Varying a minibinder against Bdellovibrio 8-oxo-dGTP diphosphatase

The binder covered a surface of Bdellovibrio 8-oxo-dGTP diphosphatase made of strands, neighbouring loops and parts of helices, where nonpolar side chains lay among charged ones. Two helices of the 64-residue minibinder met this surface. Every structure and binding outcome described here was computed by a model, and none was measured.

Target sequence: MTKQPVLVVAAVIQRQEDPEGRILVVRRGPDQSGAGFWEFPGGKVEAGEAPEQALAREITEELALNIRVHDLIGEVDFAYPSKTIRLRVYWASVKGGEDLVLTEHDDFRWQRAEEIDVMSLSAADRPFVEKILNGYGKR

Starting binder sequence: PETEEEQIDRYIEAIEKALEEVGASNDDWQDFIQLVTNAAAMPLEEFKRLAKELLRKLERKRNQ

Backbone model:
């Protein structure tokens, strides 16, 4: 019997009231796997934790931001023989005026989705740029 | 001979087993997840290098 998938969550974070709808991307630091690639921040859902709860916790731990989690943009599975990793990506927002603090990542950008260099992203996140541009989860 | 996909799977399974054996930290699990979710998008030799680095890190934790 296959075990339950490993759930991983990531956030596409916008500042409330930003008229350009810029989203946060963060760069993986030199001590992380995939160093130098950009990503949507997030992490693994722990046992007994709801996905939205895990996402808020991870963003606080990694960036010192307090987000509101909104609708799901989409999900993708990465299967290997014994298990599946399921990445779920959500819209999220943060109030203006909060300064983020990098704890593991070494850089950040607030940029419009149209301006993202897709090839600079970790491969797992790349398909979500098209979904973002097409308005998935913004209803 | 073993395909690239089979080699990747073998490393993934070895790393997951090591993570479970040492009671690995959340950061170690996140590194593993990054490696798995991006494996198909990197050259095999880069994947192997990263996989071996993570395995060495986990082995050091087991030995303290």
């Amino acid at each position: 019997m296959t075990k339950q998938p490993v759930l991983v969550v990531a956030a596409v974070i916008q500042r409330q009231e930003d008229p350009e709808g810029r989203i946060l991307v963060v760069r993986r630091g030199p001590d992380q796997s995939g160093a130098g690639f950009w990503e949507f921040p997030g992490g693994k859902v722990e046992a007994g934790e709801a996905p939205e709860q895990a996402l808020a916790r991870e963003i606080t731990e990694e960036l010192a931001l307090n987000i509101r989690v909104h609708d799901l943009i989409g999900e993708v599975d990465f299967a290997y023989p014994s298990k599946t990793i399921r990445l779920r990506v959500y819209w999220a927002s943060v109030k203006g005026g909060e300064d983020l603090v990098l704890t593991e990542h070494d850089d950040f950008r607030w940029q419009r989705a149209e301006e993202i260099d897709v090839m600079s992203l970790s491969a797992a996140d790349r398909p979500f740029v098209e979904k973002i541009l097409n308005g998935y989860g913004k209803r | 001979p073993e395909t690239e996909e089979e080699q990747i799977d073998r490393y993934i399974e070895a790393i997951e087993k090591a993570l479970e054996e040492v009671g690995a930290s959340n950061d170690d699990w996140q590194d593993f997840i990054q490696l798995v979710t991006n494996a198909a998008a990197m050259p095999l030799e880069e994947f192997k290098r990263l996989a071996k680095e993570l395995l060495r890190k986990l082995e050091r934790k087991r030995n303290q």

Each step made one mutation in the parent sequence, meaning the best design up to that point, and compared the two.

The first step changed Ile12 to Met in the binder's first helix, where isoleucine lay against target Tyr80. Computationally, the variant bound comparably to the parent sequence. Methionine kept Tyr80 and also reached target Lys83, but the extra reach apparently added little, and Ile12 stayed.

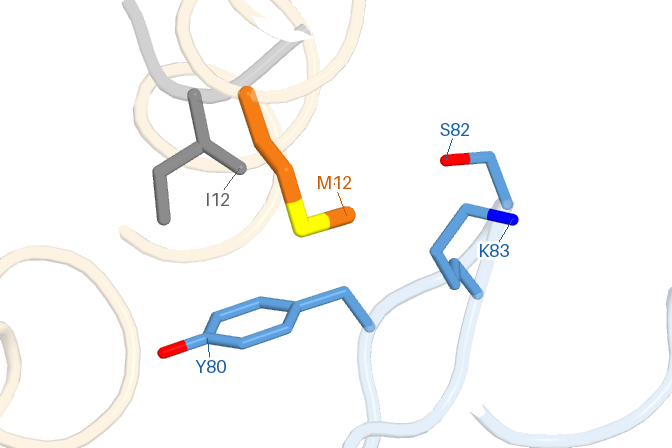
Ile12 to Met near target Tyr80, Ser82 and Lys83, with the old side chain gray, the new one orange and target residues blue. Each close-up shows one of several predicted models, with close polar atoms joined by dashes; the text goes by what most predictions agree on, which may be fewer bonds.

Thr37 to Trp, in the second helix, replaced a small residue resting on target Phe78. The predicted verdict was detrimental. Tryptophan added target Ile85, Leu87 and Ala124, but the binder shifted, and its Glu13 and Glu16 lost contacts while others formed. The ring was probably too large to fit without disturbing the first helix, and threonine was retained.

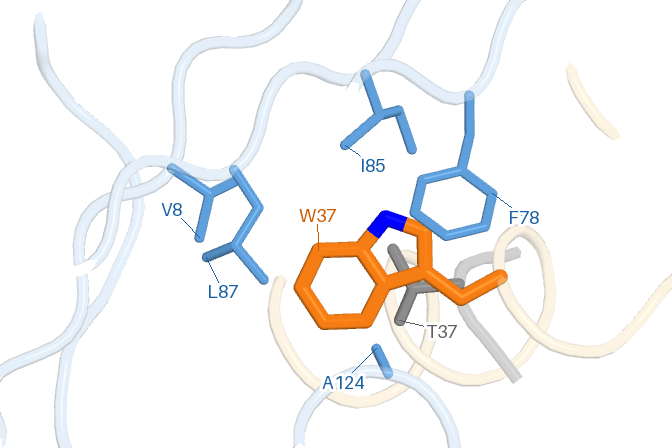
Thr37 to Trp, with target Val8, Phe78, Ile85, Leu87 and Ala124.

Asp27 to Ile removed a negative charge in the second helix that sat close to another, target Glu104. After this mutation, predicted affinity was far lower, and it was discarded. The variant could not be placed reliably on the target, so no contacts explained the loss. A nonpolar, branched side chain may have suited this polar spot poorly.

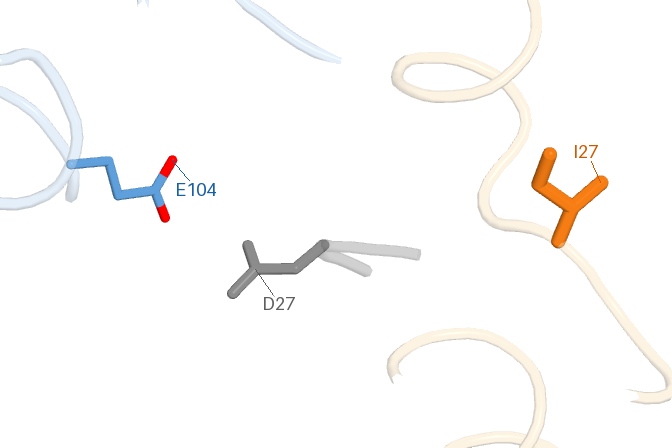
Asp27 to Ile, laid onto the earlier design's pose, beside target Glu104.

The binder was next changed by Ile33 to Gly, at a second-helix position nestled among target Val8, Lys44 and Ile85. What followed in the prediction was severe impairment, with no dependable bound arrangement. Glycine has no side chain to fill that space and tends to loosen helices, and either effect could have contributed. Ile33 remained.

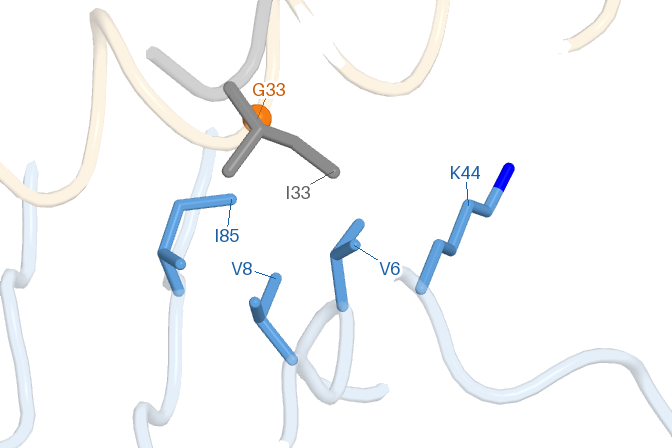
Ile33 to Gly, with target Val6, Val8, Lys44 and Ile85.

Next came Asp9 to Val, where the first helix touched target Pro81. It worsened modelled binding and was dropped. Valine still met Pro81, and the second helix even gained contacts, so the contacts did not account for the decline.

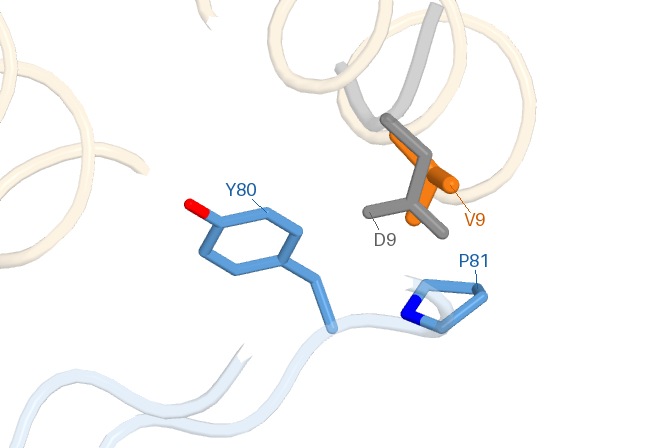
Asp9 to Val, with target Tyr80 and Pro81.

Gln30 to Asp altered a second-helix residue that lay against target Gly43 and hydrogen-bonded to target Glu58. The computed binding outlook was positive. Aspartate traded those contacts for a salt bridge with target Arg28, while binder Glu13 settled against target Ser82. Pairing opposite charges was probably worth more than the neutral hydrogen bond it replaced. This variant became the parent sequence.

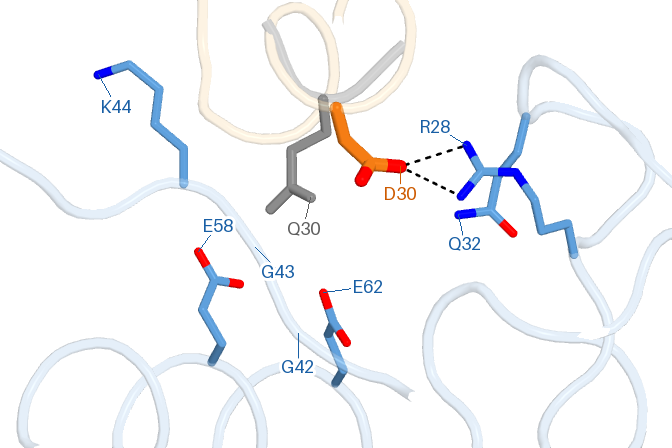
Gln30 to Asp, with target residues including Arg28, Gln32, Gly43 and Glu58.

Val36 to Trp enlarged a second-helix side chain that sat against target Tyr80 and Ile85. In the computation, this binder compared unfavorably with the parent sequence. Tryptophan kept both partners, reached target Lys83 and Thr84, and hydrogen-bonded to the backbone of target Phe78. Accommodating so large a ring may have cost more than these contacts returned, and valine was kept.

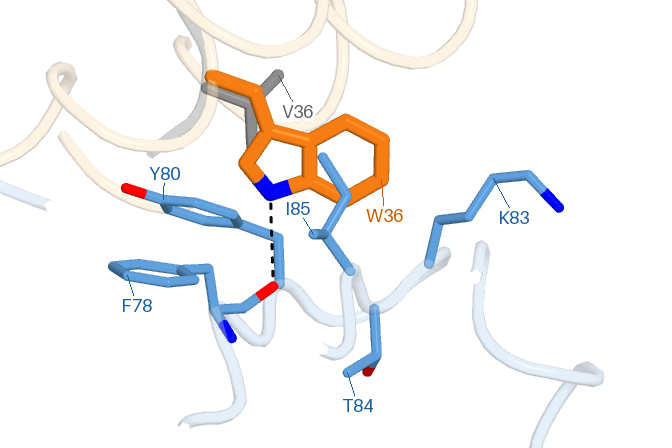
Val36 to Trp, with target Phe78, Tyr80, Lys83, Thr84 and Ile85.

Asp27 to Ser returned to the binder's acidic residue near target Glu104. The model's verdict was beneficial, and the mutation joined Asp30 in the parent sequence. Serine only grazed Glu104, so the gain probably came from relieving charge repulsion. Isoleucine had removed the same charge and fared badly, which suggested that the replacement also needed to be polar.

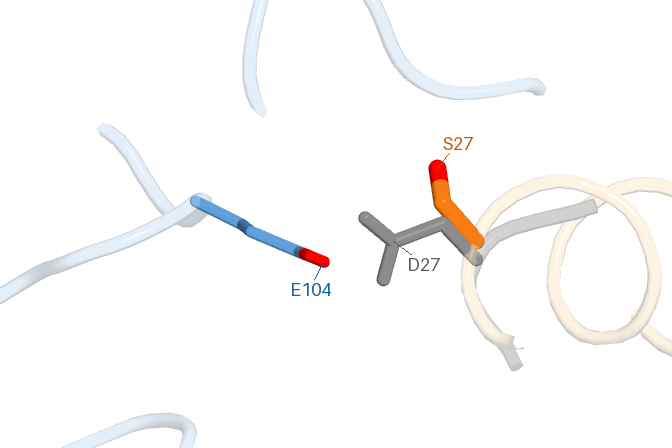
Asp27 to Ser, beside target Glu104.

Asn26 to Asp added a charge at the adjacent binder position, where asparagine lightly brushed target Glu46 and Glu61. Afterward, the expected affinity was lower, so Asn26 stayed. The new carboxylate lay near Glu46 and likely repelled it. Contacts also changed along the first helix, where binder Glu13 gained hydrogen bonds to target Ser82 while binder Glu5 and Ile8 left target Tyr80.

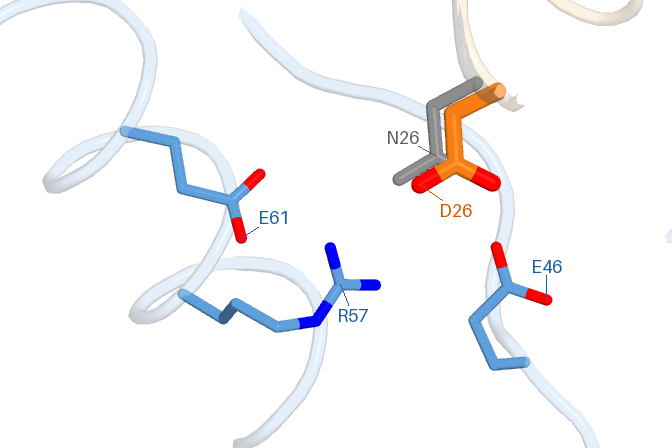
Asn26 to Asp, with target Glu46, Arg57 and Glu61.

The second helix was then changed by Gln34 to Phe. Glutamine had touched target Arg28 and Ser33 and hydrogen-bonded to target Ser122. The predicted consequence was enhanced binding. Phenylalanine gave up the hydrogen bond but lay against all three residues, as well as target Gly34 and Phe37, and binder Thr37 gained contact with target Ala124. The flat ring seemed to fill this site more fully than a flexible amide had. Phe34 was carried forward.

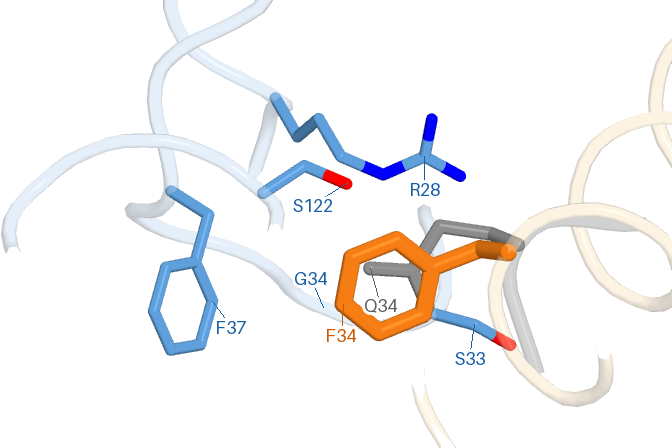
Gln34 to Phe, with target Arg28, Ser33, Gly34, Phe37 and Ser122.

The following step concerned Glu5 to Phe, early in the first helix, where glutamate leaned on target Tyr80 and Pro81. It left modelled binding about where it was and was not adopted. The ring met the same two residues, so an aromatic group apparently had little more to gain here.

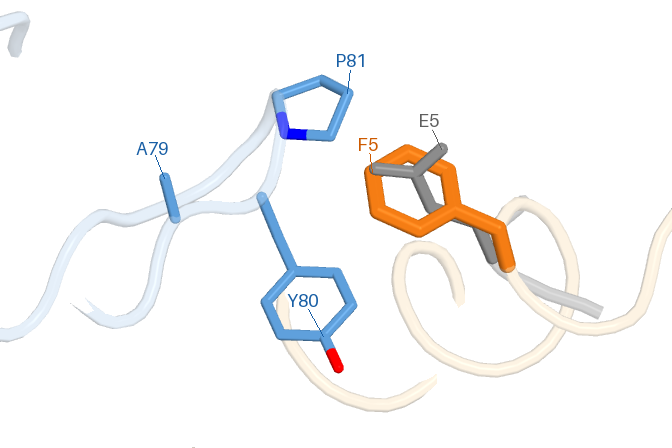
Glu5 to Phe, with target Ala79, Tyr80 and Pro81.

Phe34 to Ala removed the binder ring that contacted target Arg28, Ser33, Gly34, Phe37 and Ser122. The predicted outlook for binding was negative. Alanine scarcely reached Arg28 and Ser33, and binder Asp30 now lay near the like charge of target Glu58. This supported the idea that filling the site mattered, and phenylalanine remained.

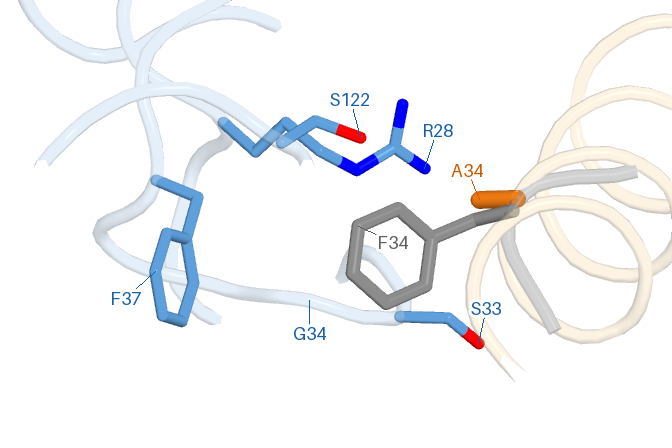
Phe34 to Ala, with target Arg28, Ser33, Gly34, Phe37 and Ser122.

Val36 to Tyr revisited the binder valine beside target Tyr80 and Ile85. Computationally, the variant bound less well than the parent sequence and was set aside. Tyrosine hydrogen-bonded to the target backbone at Phe78, Lys83 and Thr84, but binder Ile33 and Thr37 lost target Ile85, and binder Ile12 lost target Lys83. Together with the tryptophan result, this suggested that a compact side chain let the helix sit better.

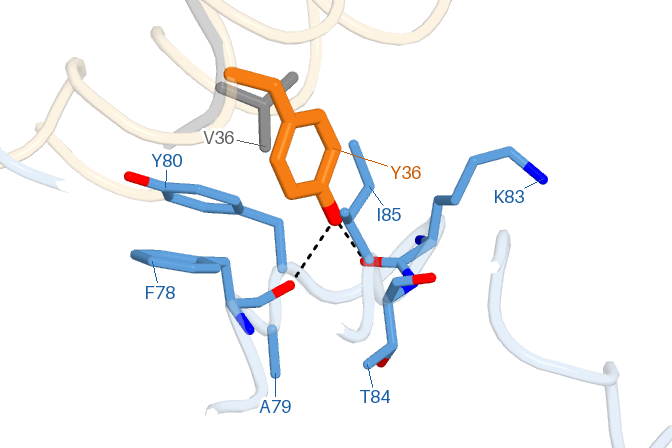
Val36 to Tyr, with target Phe78, Ala79, Tyr80, Lys83, Thr84 and Ile85.

Asp31 to His replaced a second-helix residue that formed a salt bridge with target Arg28, touched target Gln32 and Ser33, and hydrogen-bonded to the Ser33 backbone. The computed verdict was that it made little difference, so Asp31 stayed. Histidine lost the salt bridge but kept the rest and added a hydrogen bond to the Ser33 side chain, while binder Phe34 lost target Phe37. The gain and losses may have roughly cancelled.

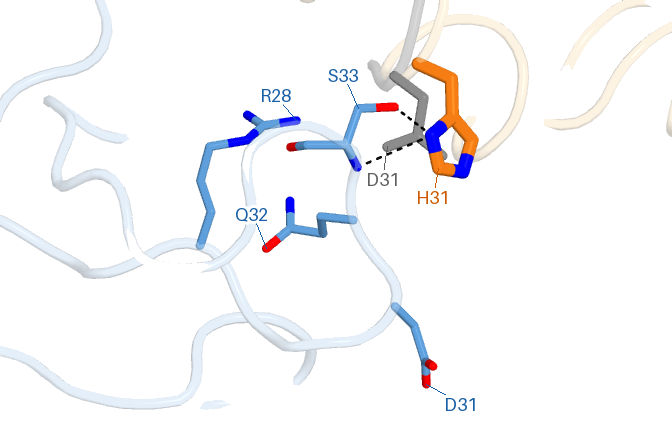
Binder Asp31 to His, with the target's Arg28, Asp31, Gln32 and Ser33.

Ile8 to Val shortened a first-helix side chain lying on target Tyr80. After the mutation, predicted affinity was about the same. Valine still reached Tyr80, so the missing carbon seemed unimportant, and the parent sequence was unchanged.

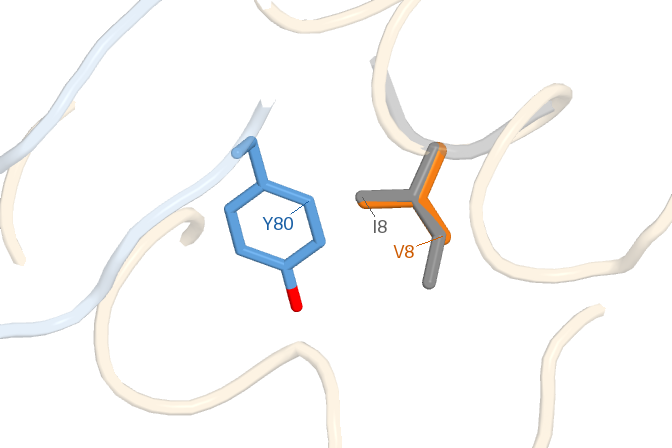
Ile8 to Val, beside target Tyr80.

The binder was changed by Ser27 to Arg, where serine had made only glancing contact with target Glu104. No clear net effect on binding was predicted, and serine was kept. Despite its opposite charge, arginine also only skimmed Glu104 and formed no salt bridge. A polar residue without negative charge appeared to be enough here.

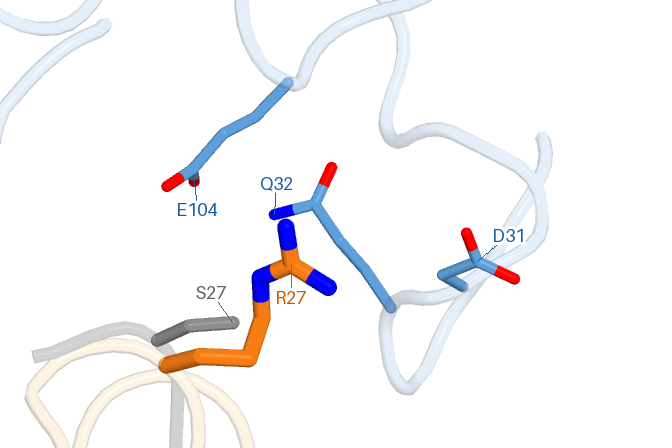
Ser27 to Arg, with target Asp31, Gln32 and Glu104.

The best design overall carried Asp27 to Ser, Gln30 to Asp and Gln34 to Phe, all in the second helix. It was predicted to bind far better than the starting binder, and its interface was modelled with confidence.

Final binder sequence: PETEEEQIDRYIEAIEKALEEVGASNSDWDDFIFLVTNAAAMPLEEFKRLAKELLRKLERKRNQ

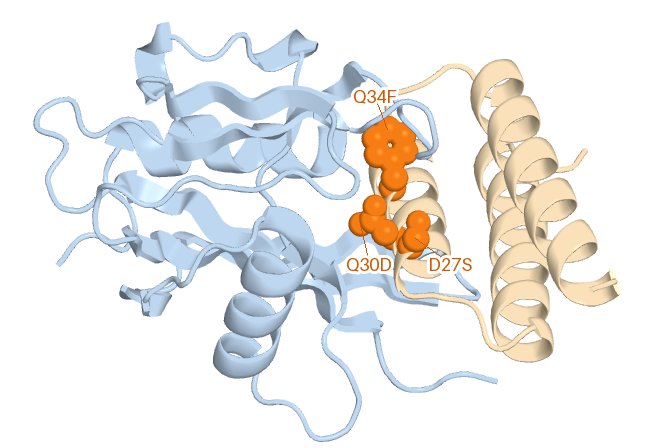
The whole final complex, with the target pale blue, the binder pale orange and the side chains that differ from the start as orange spheres.

For this target, the predictions favored a second helix with closely fitted side chains. Binder position 33 suited a nonpolar isoleucine against target Val8, Lys44 and Ile85, and position 34 an aromatic ring reaching target Arg28 and Phe37. Compact residues were preferred at 36 and 37, over target Phe78, Tyr80 and Ile85. Charge was best matched locally, with aspartate at binder position 30 pairing with target Arg28, and polar, nonacidic residues at 26 and 27 near the target's glutamates. Position 31 accepted either aspartate or histidine against target Ser33.

The first helix covered the target from Tyr80 to Lys83 and tolerated the mutations tried at binder positions 5, 8 and 12, although aspartate was preferred to valine at 9. The predictions argued against stripping away the side chain at 33 or 34, placing large aromatic rings at 36 or 37, putting isoleucine at 27, or leaving a negative charge beside target Glu46 or Glu104.